Researcher: A loop tyrosine stands out among the small hydrophobic residues of this site, on the MGS-like domain of the bifunctional purine biosynthesis protein PurH from Listeria monocytogenes serotype 4b.

The target sequence is: MKRALISVSDKNGIVPFAEKLVELGVEIISTGGTKAAFEQAGVPVTGIEEVTEFPEMLDGRVKTLHPAIHGGLLARRDTAEHMEAIAAHDIKPIDLVVVNLYPFQETIQKSGVTLEEAIENIDIGGPSMLRSAAKNYAAVTVVV

The starting minibinder, 63 residues long, is: GKFYDEMLKEYKKFGGNPESISVVLQKYATKIKNSEELEEYIEFLRYIQKKDPKFFFKFLLNF

This is the structural model for those sequences.
């Protein structure tokens, strides 16, 4: 296990968790508030934008939706053509995904939620990464 | 190791059913003291993911 992508909304306990991963020789990839928390604690972290070499766009709607992330999740480790394809594009495998998801249905059930608030709380990046990890479950471990 | 064995024992104590997976994972996530126990925790996740993939997919894709 060499590389973990960590993106959580509930940061309780995440810094000690990441510190133990670093002790195991695991590189931490993160973004947003999770990355900021790691930086403040002195945990070595690589930003998503450094991995993708592509800026966060559209008010954060596009940051993890990139071949460098999903190629790292989806490449079958036992298939030479897959591993050669990601290597040709400088994409490294992602072995661990740590996310906690904010359930959309709970958001829209809250009193006083406007349509615009509900729309902006639709999470795409987290569920998409989980779907990629699940599709490649033989190679990718998920912590929720 | 001992951490892995305790998780496995508790999982089997509930009959190895899907509901016990969440209970064991939550309980032992708070008990991780060092990198060795974290490695055992991740190893247990790998074991469960391979053992009961339908539950794992249902849990992951139900968002």

How does the binder meet that tyrosine?

Modeller: Binder Phe57 rests against it, at target position 137. The binder's third and fourth helices cover the target's stretch from Tyr137 to Val144 and the helices carrying Lys20 and Ala134. Every structure and every effect on binding here is a computed prediction, not a measurement. Each mutant is compared with the parent sequence, meaning the best design so far.

Researcher: Binder Ser35, in the third helix, touches target Lys20, Glu23 and Leu24 and hydrogen-bonds to Glu23. Would I regret ordering Ser35Asn?

Modeller: Probably; predicted binding gets worse, so the parent sequence stays. The mutant cannot be placed reliably on the target. There may be too little room against this target helix for a side chain larger than serine.

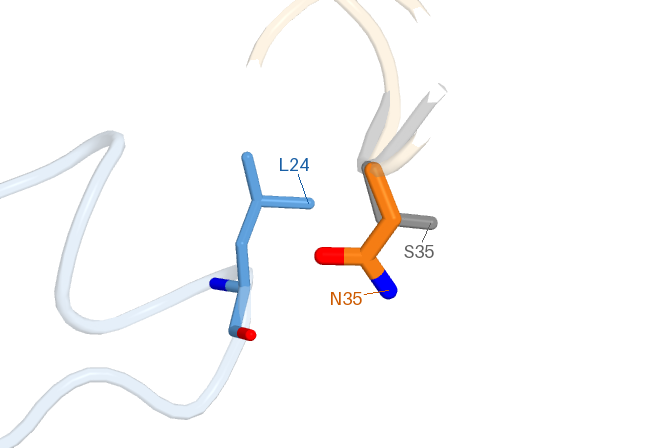
Ser35Asn near target Leu24, with the parent overlaid on the mutant's pose, the old side chain gray, the new one orange and the target blue. The close-ups each come from a single predicted structure, whose polar contacts are dashed; the text counts only contacts that most of the models share.

Researcher: Binder Ile21 and Ala29, in the second helix, make no steady target contact, while Leu61, in the fourth, touches target Arg131. Does Ile21Leu/Ala29Gln/Leu61Phe compromise recognition?

Modeller: No, predicted recognition improves greatly, and this becomes the parent sequence. Phe61 spans target Leu130, Arg131 and Ala134, Gln29 grazes target Val143 and Val144, and Leu21 still has no steady contact. Binder Asn62 gains target Tyr102, while binder Leu45 and Phe63 lose target Thr141 and Leu101, respectively. The aromatic ring plausibly covers more nonpolar helix surface, but the three substitutions arrive together, so none can take the credit alone.

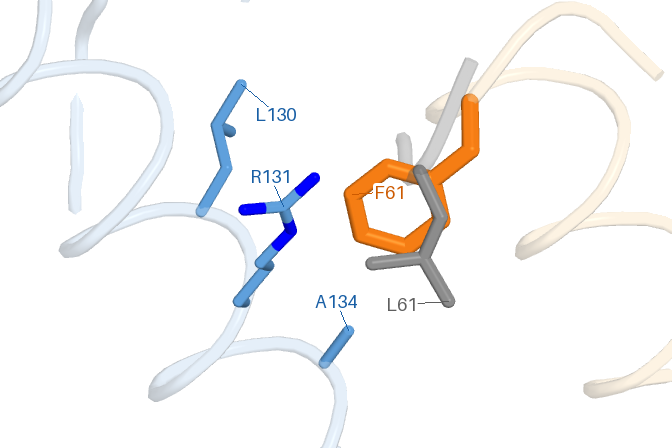
Leu61Phe with target Leu130, Arg131 and Ala134.

Researcher: Binder loop residue Asn34 brushes target Lys20. Lys50, in the third helix, brushes target Tyr137 and Ala138, and Phe57, in the fourth, lies against target Ala134 and Tyr137. How would you categorise Asn34Ser/Lys50Leu/Phe57Met?

Modeller: Affinity-neutral in the prediction, so it is not kept. Ser34 and Met57 retain their predecessors' partners, and Leu50 settles against target Tyr137, with some contacts traded elsewhere. Methionine may be hydrophobic enough to stand in for the ring, at least in this combination.

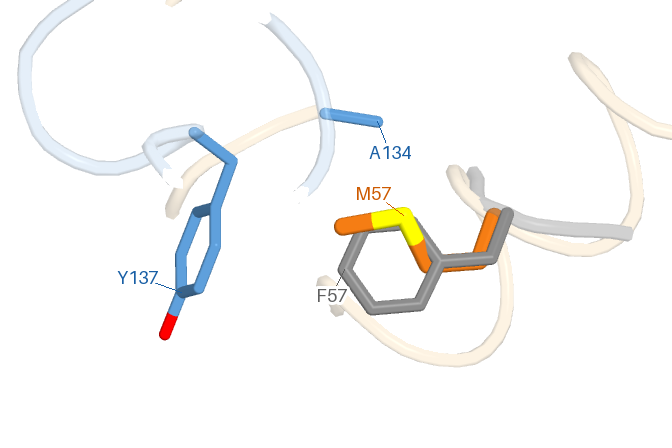
Phe57Met with target Ala134 and Tyr137.

Researcher: Binder Arg46, in the third helix, hydrogen-bonds to the target backbone at Tyr137, Ala138 and Val140, and both bonds to and leans on Thr141. Lys50 brushes target Tyr137 and Ala138. Leu60, in the fourth helix, skims target Leu101, Tyr102, Leu130, Ala134, Val142 and Val144. Is Arg46Ile/Lys50Ser/Leu60Trp an order I'd regret?

Modeller: Probably; computed binding gets far worse, and it is dropped. No dependable binding arrangement emerges. Isoleucine cannot supply arginine's side-chain hydrogen bonds, and tryptophan may be too bulky, but the effects cannot be separated.

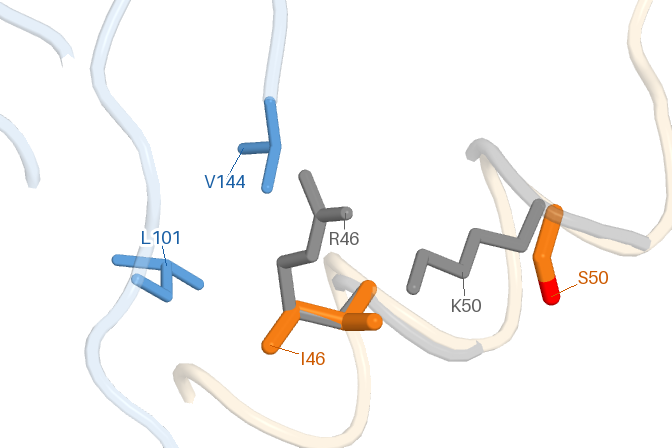
Arg46Ile/Lys50Ser with target Leu101 and Val144, the parent overlaid on the mutant's pose.

Researcher: Binder Asn34 only brushes target Lys20. Does Asn34Thr compromise recognition?

Modeller: No, modelled recognition is essentially unaffected, and the parent sequence stays. Thr34 makes the same glancing contact. Binder Leu60 gains target Leu130, and Phe63 gains target Leu101 and Tyr102 as binder Asn62 leaves the latter. This loop position probably contributes little.

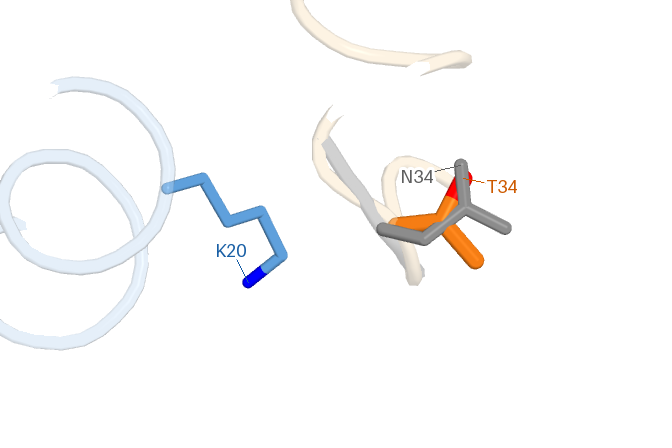
Asn34Thr with target Lys20.

Researcher: Binder Leu45, in the third helix, rests on target Val143. Which affinity category fits Leu45Met?

Modeller: Affinity-neutral, as computed, so leucine stays. Met45 only skims target Thr141, Val142 and Val143. Among other shifts, binder Arg46 loses its bonds to the target backbone at Tyr137 and Val140, while Leu60 gains target Leu130. The gains and losses may offset each other.

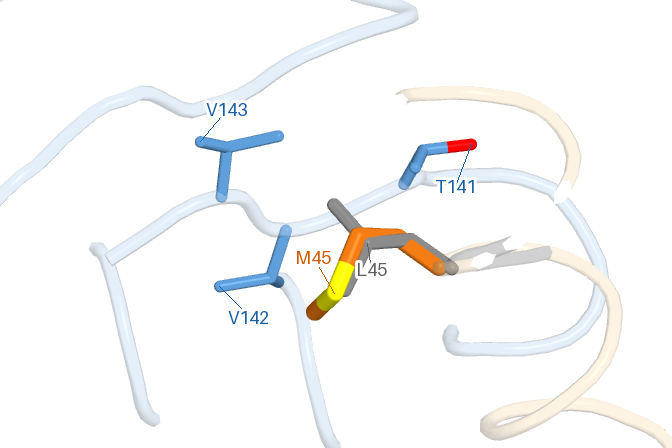
Leu45Met with target Thr141, Val142 and Val143.

Researcher: Binder Phe55, in the fourth helix, has no lasting contact with the target. Would I regret Phe55Leu, binding-wise?

Modeller: No, it improves predicted binding and joins the parent sequence. Leu55 has no lasting contact either, but binder Leu45 gains target Thr141 and Leu60 gains target Leu130. A smaller side chain might let the helices settle differently. Both contacts also appear in a neutral mutant, however, so they do not fully explain the gain.

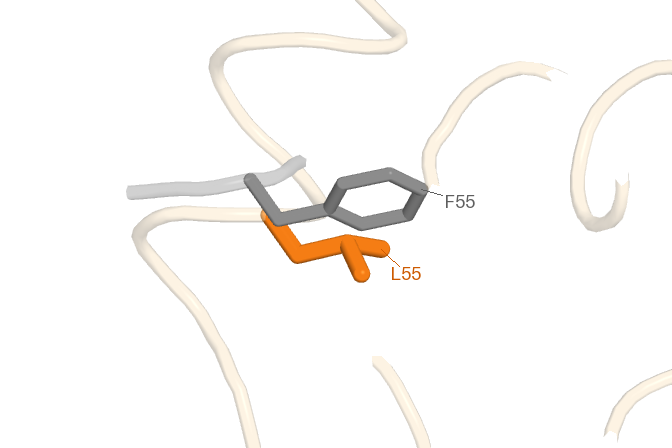
Phe55Leu, with no target residue close enough to draw.

Researcher: Binder Lys33, in the loop before the third helix, grazes target Lys20. Does Lys33Ser compromise recognition?

Modeller: No, predicted recognition is about the same, and it is not adopted. Ser33 still grazes that lysine. Binder Lys50 gains target Ala138, while Arg46 loses its bonds to the target backbone at Tyr137, Ala138 and Val140, suggesting that those particular bonds are dispensable.

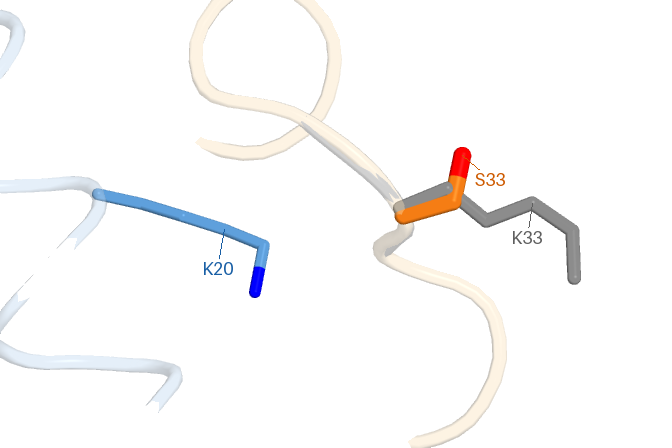
Lys33Ser with target Lys20.

Researcher: Binder Gln49, in the third helix, hydrogen-bonds to the target backbone at Tyr137, Val140 and Val142. Binder Arg46 bonds to the same stretch, and Ser35 to target Glu23. How do you categorise Ser35Gln/Arg46Leu/Gln49Asn?

Modeller: Strongly affinity-reducing in the prediction, with no trustworthy placement, so the parent sequence stands. Glutamine may crowd position 35, leucine has no side-chain donor, and asparagine may be too short to reach the target backbone. Any of these could contribute.

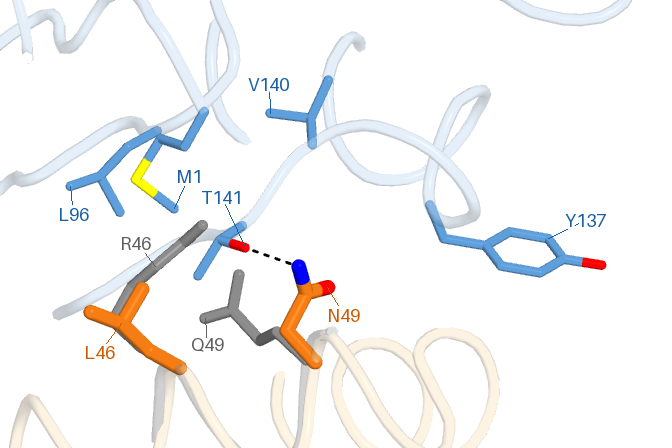
Arg46Leu/Gln49Asn with target Met1, Leu96, Tyr137, Val140 and Thr141, the parent overlaid on the mutant's pose.

Researcher: Returning to binder Lys33 and its light touch on target Lys20, would I regret ordering Lys33Gln?

Modeller: Not really; expected binding is unchanged, and lysine stays. Gln33 keeps the light touch, though binder Leu60 loses target Val142. Removing a positive charge beside the target's lysine apparently brings no benefit.

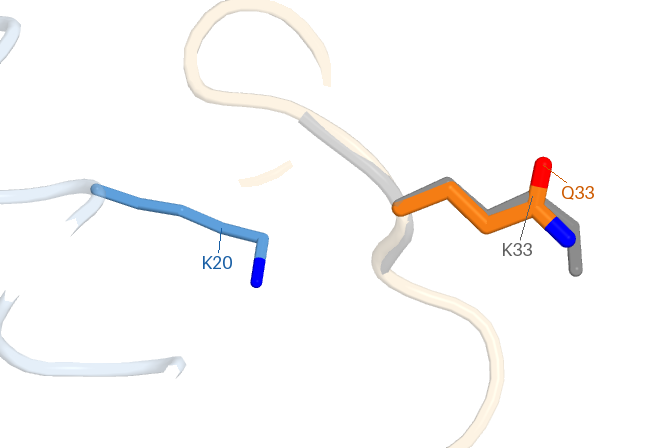
Lys33Gln with target Lys20.

Researcher: At that same glancing contact with target Lys20, does Lys33Tyr compromise recognition?

Modeller: Yes, predicted recognition is compromised, so it is set aside. Tyr33 also just grazes the lysine, and the contacts do not explain the loss. Since serine and glutamine are tolerated, perhaps a bulky ring suits this loop poorly.

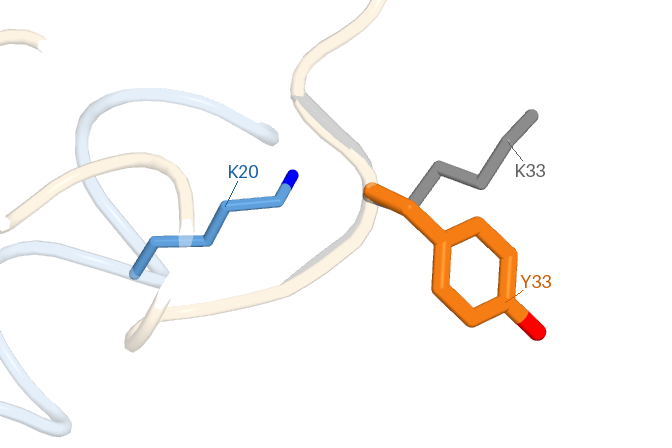
Lys33Tyr with target Lys20.

Researcher: Binder Leu45 now lies against target Thr141 and Val143. Is Leu45Val affinity-enhancing, affinity-reducing or affinity-neutral?

Modeller: Affinity-enhancing, by prediction, and it enters the parent sequence. Val45 keeps target Thr141, binder Tyr41 takes over target Val143, and binder Leu38 loses target Leu24. Being shorter than leucine or methionine, valine may let the helix fit more snugly against the target strand.

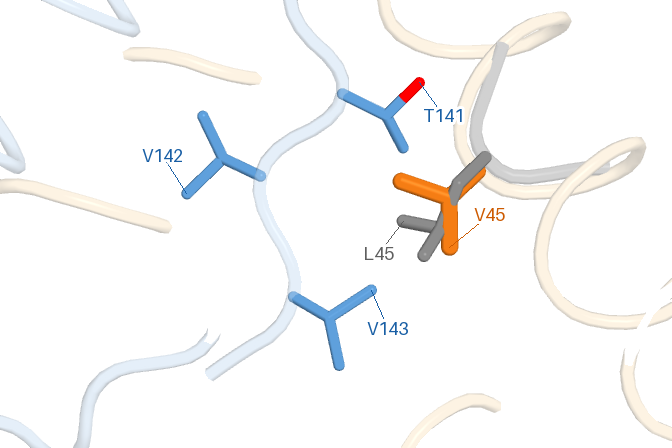
Leu45Val with target Thr141, Val142 and Val143.

Researcher: Binder Ser35 still touches target Lys20, Glu23 and Leu24, with its hydrogen bond to Glu23. Is Ser35Ala something I'd regret?

Modeller: Not really; computed binding is unchanged, and serine is retained. Ala35 sits against target Glu23 and Leu24 without the hydrogen bond, and binder Leu38 regains target Leu24. Taken with the asparagine result, this suggests that small size matters more here than the bond.

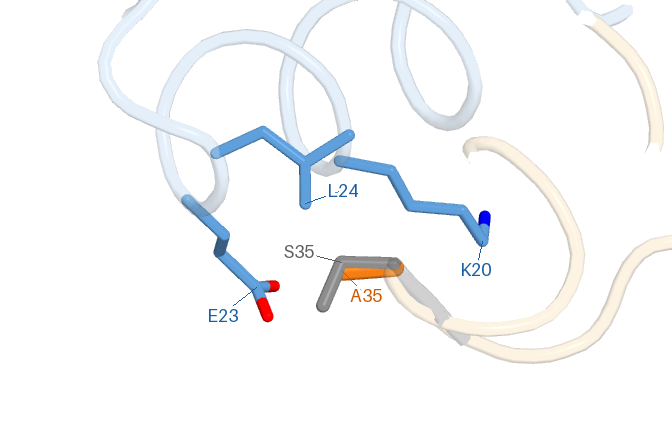
Ser35Ala with target Lys20, Glu23 and Leu24.

Researcher: Binder Leu60 now bridges target Leu130, Val142 and Val144. Does Leu60Ile compromise recognition?

Modeller: Yes, slightly, in the prediction, so leucine stays. Ile60 holds target Leu130 but loses both valines, although binder Leu38, Lys50 and Phe63 pick up contacts. Branching nearer the backbone probably makes it harder to reach across from the target's helix to its strand.

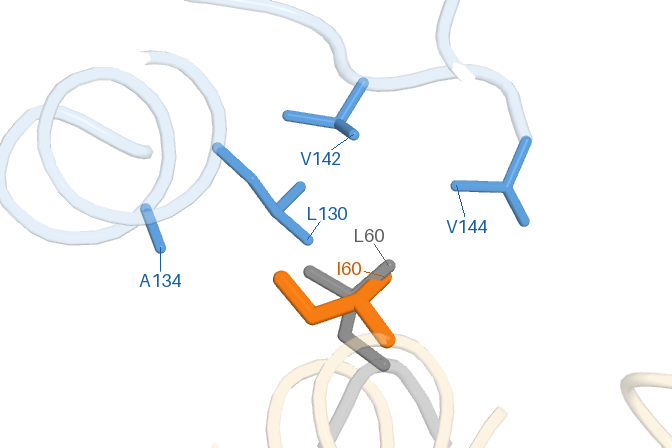
Leu60Ile with target Leu130, Ala134, Val142 and Val144.

Researcher: Binder Ile42, in the third helix, touches target Met1. Gln49 bonds to the target backbone and rests on target Thr141, and Phe57 covers target Ala134 and Tyr137. Where does Ile42His/Gln49Trp/Phe57Met fall for affinity?

Modeller: It is predicted to be strongly affinity-reducing and is discarded. Its position on the target is too uncertain to assign contacts. Met57 is tolerated in another combination, so suspicion falls on putting polar histidine at a hydrophobic spot and replacing glutamine's amide with a large ring, though neither is isolated.

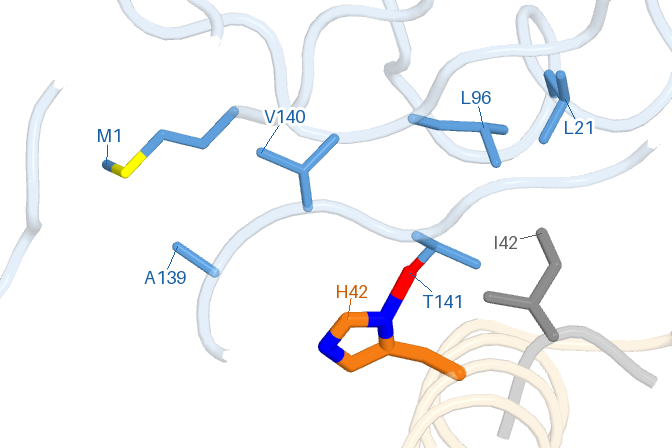
Ile42His with target Met1, Leu21, Leu96, Ala139, Val140 and Thr141.

Researcher: With binder Ile42 resting on target Met1, would I regret Ile42Leu?

Modeller: Not really; modelled binding is about the same, and the parent sequence stays. Leu42 reaches target Met1 and Leu96. Binder Ile32 and Leu38 gain contacts, Tyr41 and Gln49 lose some packing, and Gln29 loses a hydrogen bond to the backbone of target Val144. Either aliphatic shape seems to suit this nonpolar patch.

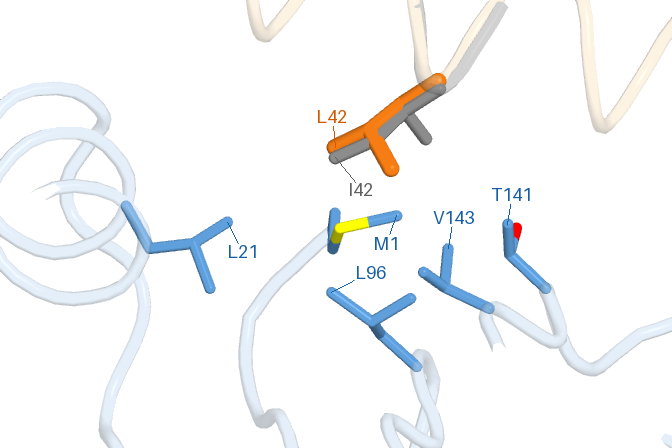
Ile42Leu with target Met1, Leu21, Leu96, Thr141 and Val143.

Researcher: Binder Ile42 meets target Met1, Val45 meets target Thr141, and Phe57 meets target Ala134 and Tyr137. Does Ile42Thr/Val45Asn/Phe57Arg compromise recognition?

Modeller: Yes, predicted recognition is severely compromised, with no reliable bound arrangement, and it is not kept. All three hydrophobic side chains become polar or charged, and burying them is likely costly, though their individual shares are unknown.

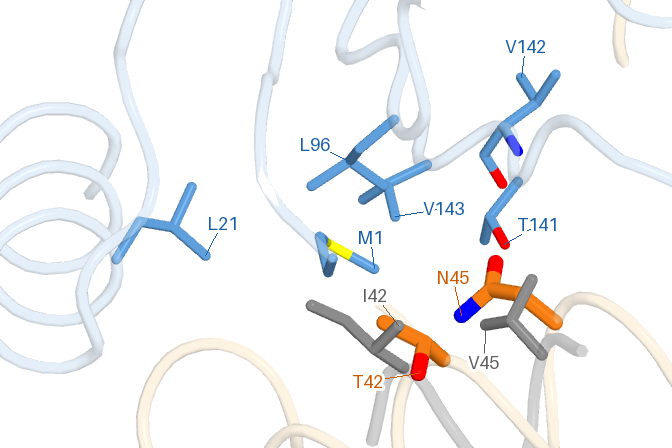
Ile42Thr/Val45Asn with target Met1, Leu21, Leu96, Thr141, Val142 and Val143.

Researcher: Which design comes out best overall?

Modeller: The one carrying Ile21Leu/Ala29Gln/Leu45Val/Phe55Leu/Leu61Phe. Its predicted binding is far better than the starting design's, and its interface is confidently modelled.

Its sequence is: GKFYDEMLKEYKKFGGNPESLSVVLQKYQTKIKNSEELEEYIEFVRYIQKKDPKLFFKFLFNF

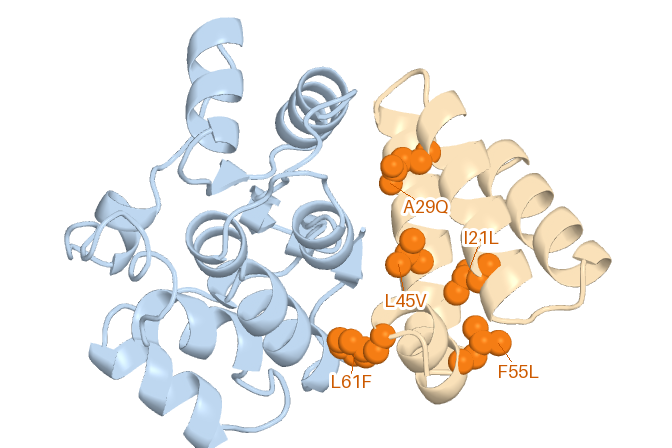
The whole final complex, with the target pale blue, the binder pale orange and side chains that differ from the start as orange spheres.

Researcher: What does this target want from a binder?

Modeller: The predictions favor a hydrophobic face around a few polar groups that meet the target's backbone. On the binder's fourth helix, that means Phe57 against target Tyr137, leucine at 60, and Phe61 over target Leu130, Arg131 and Ala134, although its benefit is never isolated. Binder Phe56 and Phe59 cover target Val142 and Val144, and Leu38 covers target Phe17, Lys20 and Leu21, but these positions are never varied.

On the binder's third helix, the predictions favor serine or alanine at 35, isoleucine or leucine at 42, and compact valine at 45. Binder Arg46 and Gln49, joined by Gln29, supply hydrogen bonds along the target from Tyr137 to Val144. Away from the interface, leucine is preferred to phenylalanine at binder position 55.

They disfavor asparagine at 35, tyrosine at 33 and, mildly, isoleucine at 60. The largest predicted losses come from mutants that replace Arg46 or Gln49 or make the hydrophobic face polar, always with several substitutions acting together.